# Designing a minibinder for a GHKL domain-containing protein

A glutamate on a loop, next to a sheet of mixed polar and hydrophobic side chains, is the landmark of this site. The target is a GHKL domain-containing protein from Negativicutes, and the sequence shown may be a single domain of it.

Target sequence: MGCCGTSKSWGEQFNTTKLPQYCQNTLINAALTVYIAKARELEIPVTVSADLPQDIRCSGDLSIVLSNLVENALIASEKQPEDRRNIIVVALRQGDMLNILVKNLFDAPVRLGEDGLPVTHVKGHGIGMKSLARFRDKYGASVLCQQKGGWFMTYLQVSAQAKGIGD

Starting binder: NDDFQKDIPKKLPRYNELRQDFKEAVEDKLDEDGEVDKDELNKKQKKMKKKIDELRDELFEDIFKLFQ

Here is the predicted structure of the unmutated complex.
Amino acid sequence: MGCCGTSKSWGEQFNTTKLPQYCQNTLINAALTVYIAKARELEIPVTVSADLPQDIRCSGDLSIVLSNLVENALIASEKQPEDRRNIIVVALRQGDMLNILVKNLFDAPVRLGEDGLPVTHVKGHGIGMKSLARFRDKYGASVLCQQKGGWFMTYLQVSAQAKGIGD
Amino acid sequence: NDDFQKDIPKKLPRYNELRQDFKEAVEDKLDEDGEVDKDELNKKQKKMKKKIDELRDELFEDIFKLFQ
């Protein structure tokens, strides 16, 4: 029986070939499908709560920001001991507001610049923060990045009706 | 306090506004990483930074609890 892990993998692959879909928004669903599958391939525990409608004008830019935030969480998690890896992703609408959260266990200190974003020269957290800053400015979004209690959290809030500067 | 948790849509934009105001106030003192040395801040700027840090920590707790 040299395939104990492969037997488990075969059954799981067959049972999940069509599912899950994360939300109705096509671009956000595609981003989550790609990155959450990567987290599971790396055996990093991940929890996703997503329910975003299709008709959101910022969907394209938001999917890029979300992809970058989850990728940063994966990179950071690979630097953690195996028993201290956990990623939580939230992408929900509440009223007029879209709420995007990515948090992950991370013990090494993260420094924030005076703009409130991680220092871009710090390994593990610099990639993709330019896209977050651009999204904030383009759509008038509000952002929090903070590390506390062994968790690093990025939270983004933006109006579902935001059109973006230049659109 | 339930009203406290419902204030995130007010507090988060205020936090971002304070961050921007502070960054502009200390722009000539920012190092290459976008940070400022606390010893270079005047009394008003230290008070702004303290308020920013307090609001950030308050928002973290509110958001963290809401999306457990």

Every structure and outcome here is computed, and none comes from a binding experiment.

Residues numbered up to 68 belong to the binder, and all higher numbers belong to the target. The glutamate is E114. At the start, the binder's two helices lie across the sheet, and the loop joining them meets E114. Each round mutates the baseline, the best design so far.

## Round 1: F60->D, F67->L

Problem: What happens when two phenylalanines give up their rings?

Solution: The variant ranks far worse and is dropped. In the baseline, F60 on helix 2 rests on Q146, K148 and M153, while F67, just past that helix, covers V90, N99, L101 and Y155. The variant cannot be placed reliably. Lost hydrophobic packing is a plausible cause at either position.

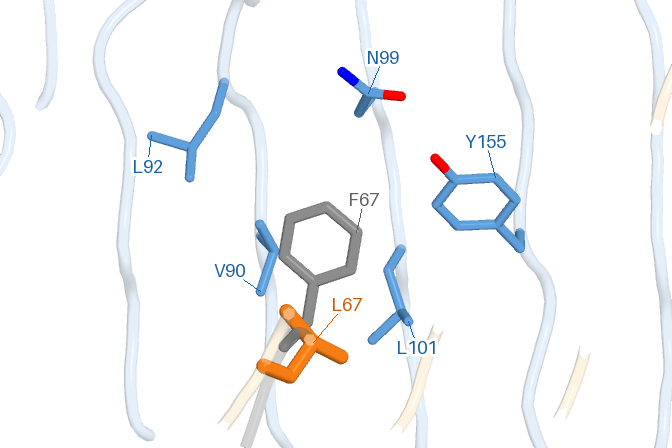
F67->L near target V90, L101 and Y155, with the old side chain gray, the new one orange and target residues blue. Here and below, any dashes link polar atoms that lie close in one sampled model; the text counts only contacts that most of the models share.

## Round 2: L12->E, D33->T, I63->Y, F67->E

Problem: How does a set with two new glutamates fare?

Solution: Predicted affinity falls sharply, and no dependable pose emerges. Originally L12, I63 and F67 all touch Y155, and D33 forms a salt bridge with R111. Burying charges against the sheet is probably costly, though the four mutations cannot be separated. The baseline stays.

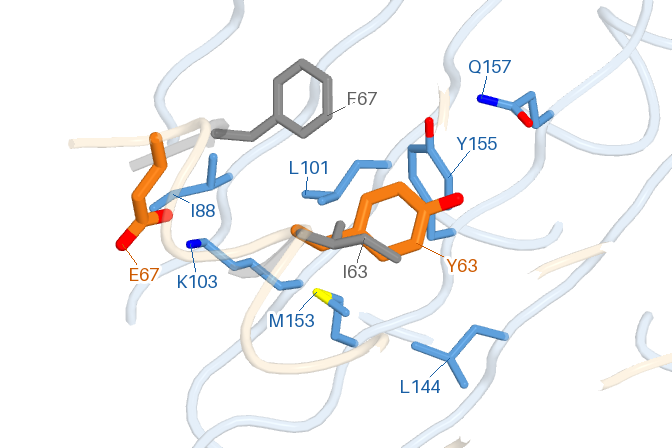
F67->E and I63->Y, laid onto the earlier pose, near target L101, M153 and Y155.

## Round 3: L12->F, E32->V, V36->I, R56->Q

Problem: What follows from mutating both helices and their connecting loop?

Solution: The design comes out far behind in the prediction and is discarded. F12 adds V143 and Q157 to leucine's contacts, Q56 gains a hydrogen bond to Q146, and position 32 still has no lasting partner. However, E114 loses its hydrogen bond with the backbone at 36 and its salt bridge with R19, which may outweigh those gains.

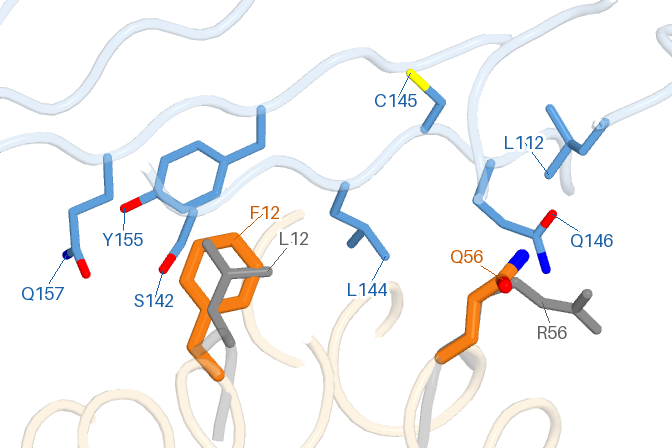
L12->F and R56->Q near target S142, L144, Q146 and Y155.

## Round 4: L12->F, Q68->H

Problem: How does F12 behave alongside a terminal histidine?

Solution: It ranks about the same, so the baseline holds. F12 keeps S142, L144 and Y155 and adds V143, while N16 moves its hydrogen bond from the V143 backbone to S142. H68, like glutamine, only grazes I88 and K103. F12 alone therefore seems unlikely to explain round 3.

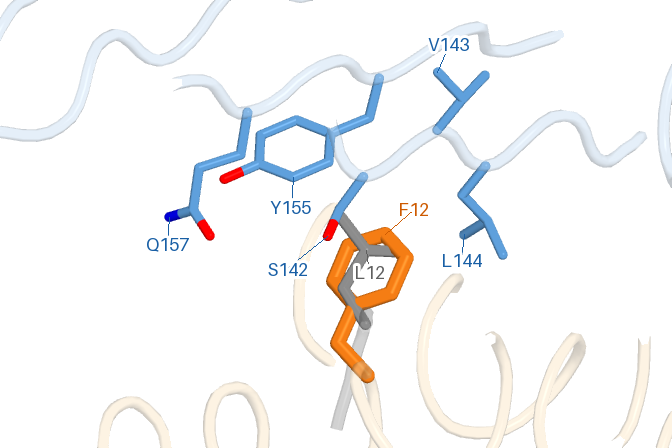
L12->F near target S142, V143, L144 and Y155.

## Round 5: L12->Y, R19->K

Problem: What do tyrosine and lysine do on helix 1?

Solution: The pair underperforms badly in silico and is dropped. Y12 hydrogen-bonds to the V143 backbone but leaves Y155, N16 loses its own bond to V143, and the binder shifts. K19 gives up the E114 salt bridge, bonds to the D115 backbone and sits near the positive R136. Competition from the hydroxyl and charge repulsion could both contribute.

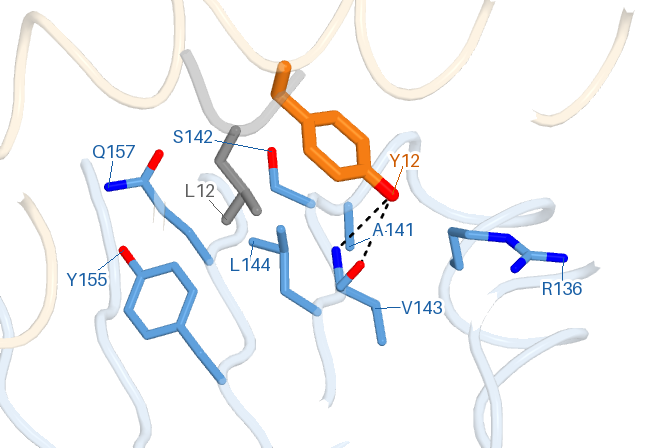
L12->Y near target S142, V143, L144 and Y155.

## Round 6: K23->M, L30->F, R56->F, F64->I

Problem: What is the effect of four hydrophobic replacements?

Solution: The variant ranks far worse, leaving the baseline unchanged. F56 extends to K148 and M153, and M23 touches E114 instead of D115. But F30 leaves E114, I64 loses the ring's packing against K103 and W151, and the binder moves. The new contacts apparently cannot replace the old ones.

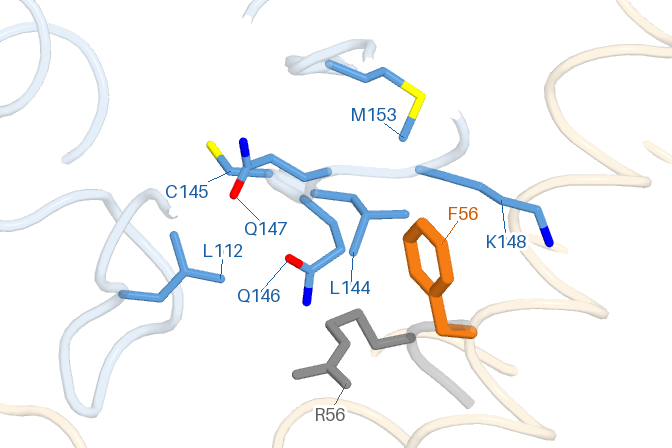
R56->F near target L144, Q146, K148 and M153.

## Round 7: R19->L, E35->V

Problem: What happens when two charged residues turn hydrophobic?

Solution: Predicted affinity rises, and both mutations enter the baseline. L19 trades the E114 salt bridge for packing along D115 and G116. V35 surrenders the R111 salt bridge and only skims the target loop. Elsewhere, R56 reaches L112 and L59 reaches L144. The lost bridges may be dispensable because K49 still pairs with E114, and D33 with R111. Neither mutation can be credited alone.

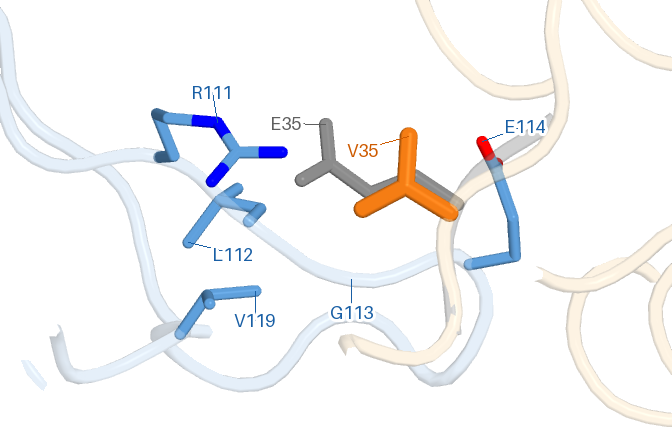
E35->V near target R111, E114 and V119.

## Round 8: N1->S, F64->L

Problem: How do a terminal serine and a leucine on helix 2 fare?

Solution: They come out far behind in the prediction and are dropped. Position 1 has no stable contact either way. L64 touches M153 instead of K103 and W151, and distant L12 loses L144 and Y155. The missing ring is the likelier cause, perhaps because it helps seat the whole binder.

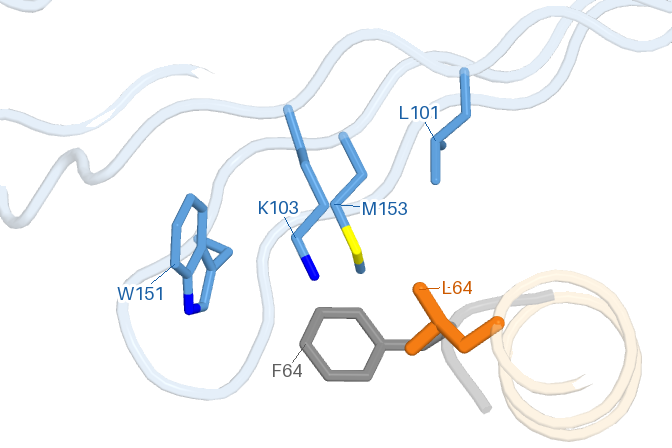
F64->L near target K103, W151 and M153.

## Round 9: L12->K, R56->Y

Problem: What if helix 1 gains a positive charge and helix 2 loses one?

Solution: The design ranks far worse, with no trustworthy pose, so the baseline stays. Both L12 and R56 normally lie against L144. Lysine at 12 may suit this hydrophobic patch as poorly as glutamate, but the bulky Y56 could also be responsible.

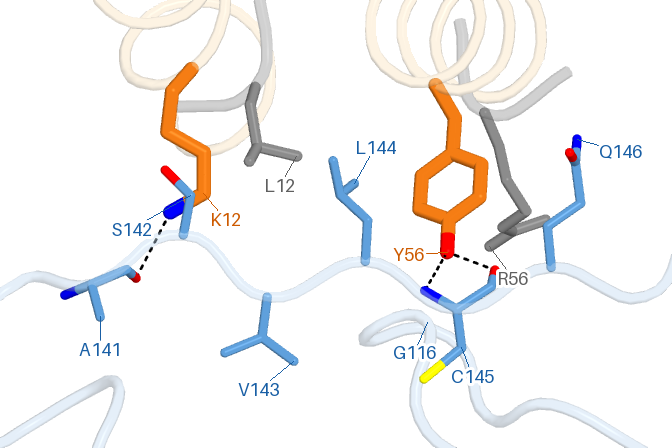
R56->Y and L12->K near target S142, L144 and Q146.

## Round 10: N16->D, K23->H, D33->Y, L59->Y

Problem: What comes of an aspartate and three new rings?

Solution: Predicted affinity falls steeply, and the set is rejected. In the baseline, N16 bonds to the V143 backbone, D33 pairs with R111, L59 touches L144 and K23 is peripheral. Y33 cannot form that salt bridge, and D16 cannot donate a side-chain hydrogen bond. Without a reliable pose, these remain possible explanations.

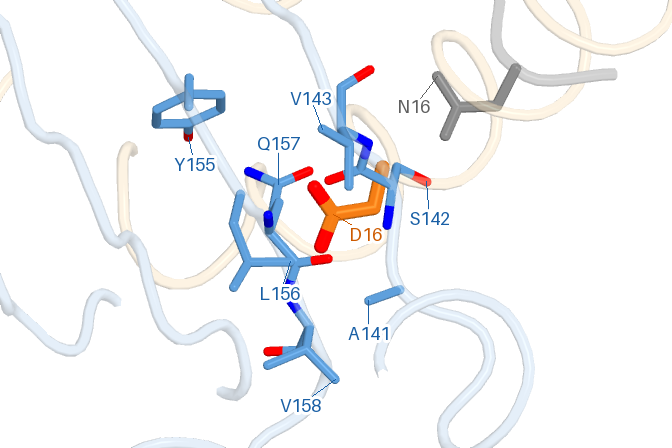
N16->D, laid onto the earlier pose, near target A141, S142 and V143.

## Round 11: I8->M, N16->F, V36->I, K49->E

Problem: How does a charge reversal fare with three hydrophobic replacements?

Solution: The variant underperforms heavily in silico and is dropped. Its placement is uncertain, but E49 would put a negative charge where lysine pairs with E114, and F16 lacks the amide that bonds to V143. Either could hurt, as could I36 beside E114. The original I8 only brushes the sheet.

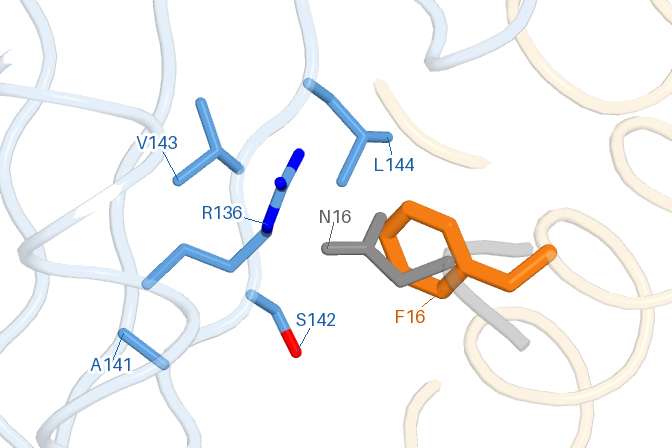
N16->F near target R136, S142 and V143.

## Round 12: K23->I, R56->K

Problem: What changes with isoleucine at 23 and lysine at 56?

Solution: The prediction is essentially level, and the baseline remains. I23 settles more closely against E114 and D115, while K56 keeps Q146 but loses L112 and L144. The effects may cancel, or both may be small.

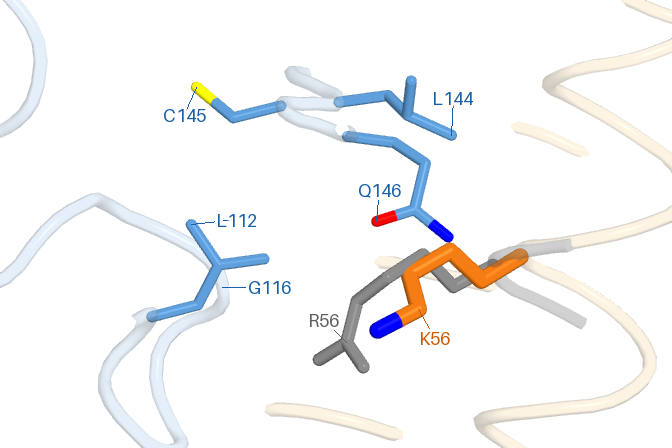
R56->K near target L112, L144 and Q146.

## Round 13: E61->D, F67->L

Problem: What do two smaller side chains near the C-terminus do?

Solution: The design ranks far worse and is set aside. D61 loses the salt bridge to K148, presumably through shorter reach. L67 keeps V90 and L101 but loses N99, Y155 and the backbone hydrogen bond to K103. Preserving charge and hydrophobicity seems insufficient when size changes.

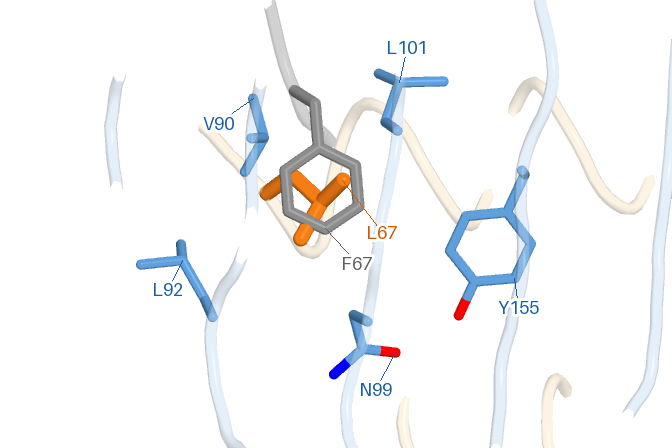
F67->L near target V90, N99, L101 and Y155.

## Round 14: P9->V, E32->R

Problem: What follows from replacing a helix proline and reversing a loop charge?

Solution: Predicted affinity falls a long way, so neither is kept. Position 9 still only grazes Q157, and position 32 remains unengaged. L12 swaps L144 for Q157 and F64 loses W151, but the mutated residues' own contacts do not explain the result.

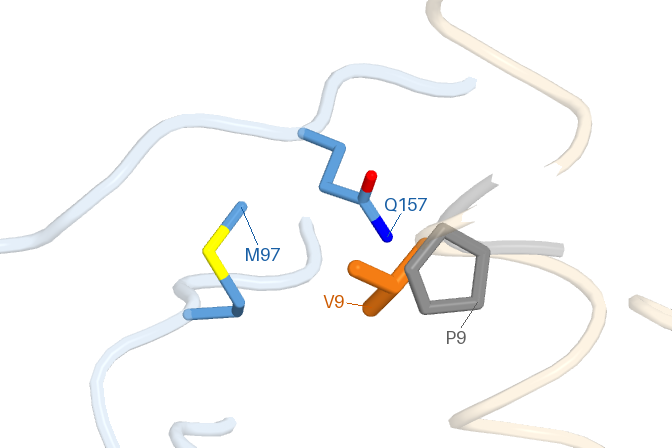
P9->V near target M97 and Q157.

## Round 15: D2->E, P9->N, V36->A, L66->F

Problem: How does asparagine at 9 fare with three scattered mutations?

Solution: The set outperforms the baseline in silico, and all four mutations are carried forward. N9 hydrogen-bonds to Q157, which proline scarcely reaches. A36 retains valine's packing and backbone bond to E114. E2 just brushes Q94, and F66 makes no lasting contact. New hydrogen bonds also link Q5 to N99 and the F64 backbone to K103. These polar links may explain the gain, though no mutation is isolated.

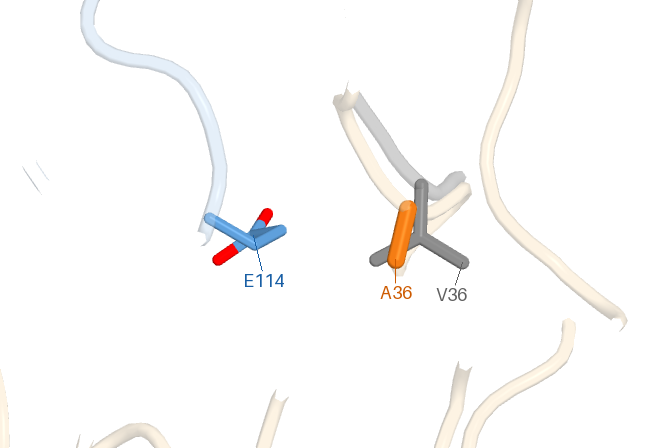
V36->A beside target E114.

## Round 16: Q5->F, N9->K, G34->S, R56->E

Problem: What happens when the loop glycine changes along with three helix positions?

Solution: The variant ranks worse and is dropped. F5 loses the N99 hydrogen bond, and K9 exchanges Q157 for a salt bridge with D96. S34 loses glycine's backbone bond to E114, while E56 bonds to Q146 but leaves L112 and L144. Glycine may permit a loop shape that serine disfavors.

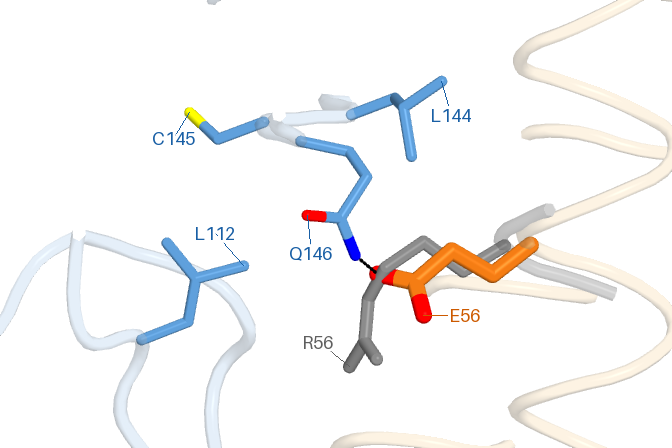
R56->E near target L112, L144 and Q146.

## Round 17: V35->F, A36->K

Problem: What do larger side chains do in the binder's loop?

Solution: They come out behind in the prediction, and the baseline stands. Neither holds a target contact, so the bond from 36 to E114 disappears. G34 also releases E114, and D33 releases R111 and V119. The added bulk probably keeps the two loops apart.

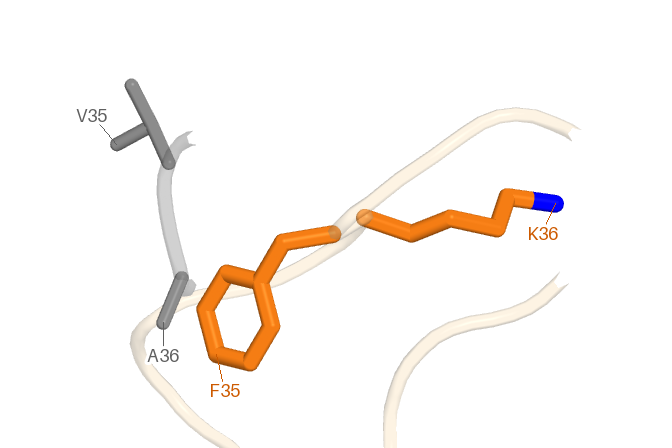
V35->F and A36->K, with the old binder laid onto the new pose and no target residue close enough to draw.

## Round 18: P13->V, Y15->V, K23->Y, F67->L

Problem: How does L67 fare with three mutations on helix 1?

Solution: The design ranks far worse and is discarded. L67 again loses Y155 and the K103 bond, V15 hardly reaches tyrosine's partner L144, and N16 lets go of V143. V13 has no steady partner. New packing by Y23 against G113 and E114 apparently cannot offset thinner coverage of the sheet.

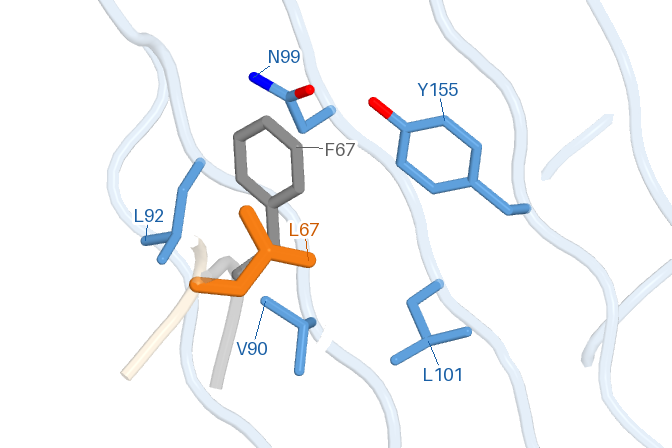
F67->L, with the old binder laid onto the new pose, near target V90, L101 and Y155.

## Round 19: N1->H, N9->S, Y15->M, V35->L

Problem: What results from three mutations toward the N-terminus and a loop leucine?

Solution: Predicted affinity falls sharply, and the baseline is retained. H1 still grazes Q94, S9 still bonds to Q157, M15 still touches L144, and L35 packs against V119. These contacts leave the loss unexplained.

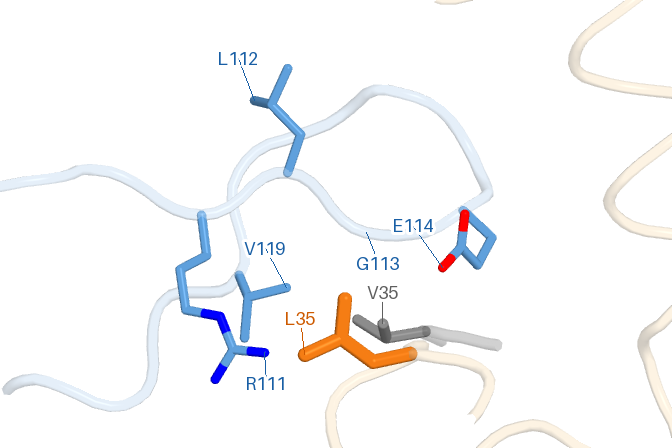
V35->L near target R111, E114 and V119.

## The resulting design

The best design comes from round 15 and ranks better than the start, with a confidently predicted interface. It carries D2->E, P9->N, R19->L, E35->V, V36->A and L66->F.

Final binder: NEDFQKDINKKLPRYNELLQDFKEAVEDKLDEDGVADKDELNKKQKKMKKKIDELRDELFEDIFKFFQ

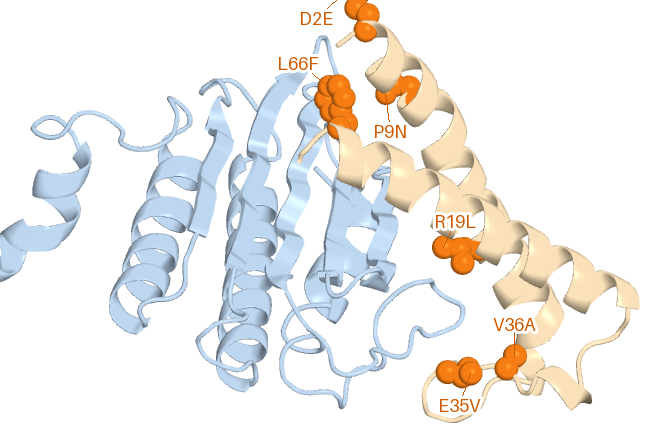
The final complex, with the target pale blue, the binder pale orange and side chains that differ from the start as orange spheres.

## What this target wants from a binder

On the sheet, the predictions favor broad hydrophobic coverage: F67 over V90, L101 and Y155, F64 against K103 and W151, and F60 and I63 on M153. Position 12 accepts leucine or phenylalanine, while Y15, R56 and L59 surround L144. Lysine also appears tolerable at 56.

Around that core, they favor hydrogen bonds from Q5 to N99, N9 to Q157, N16 to V143 and D57 to Q146, plus a salt bridge from E61 to K148.

At the target loop, they favor a close backbone approach to E114, with glycine at 34 and alanine or valine at 36. K49 and D33 supply opposite charges to E114 and R111, while 19 and 35 can be modest hydrophobic residues.

Because mutations come in groups, individual preferences are inferences. Within that limit, the predictions favor avoiding charge at 12, ring removal at 60, 64 or 67, loss of the amide at 16, a negative charge at 49, and extra bulk at 34 to 36.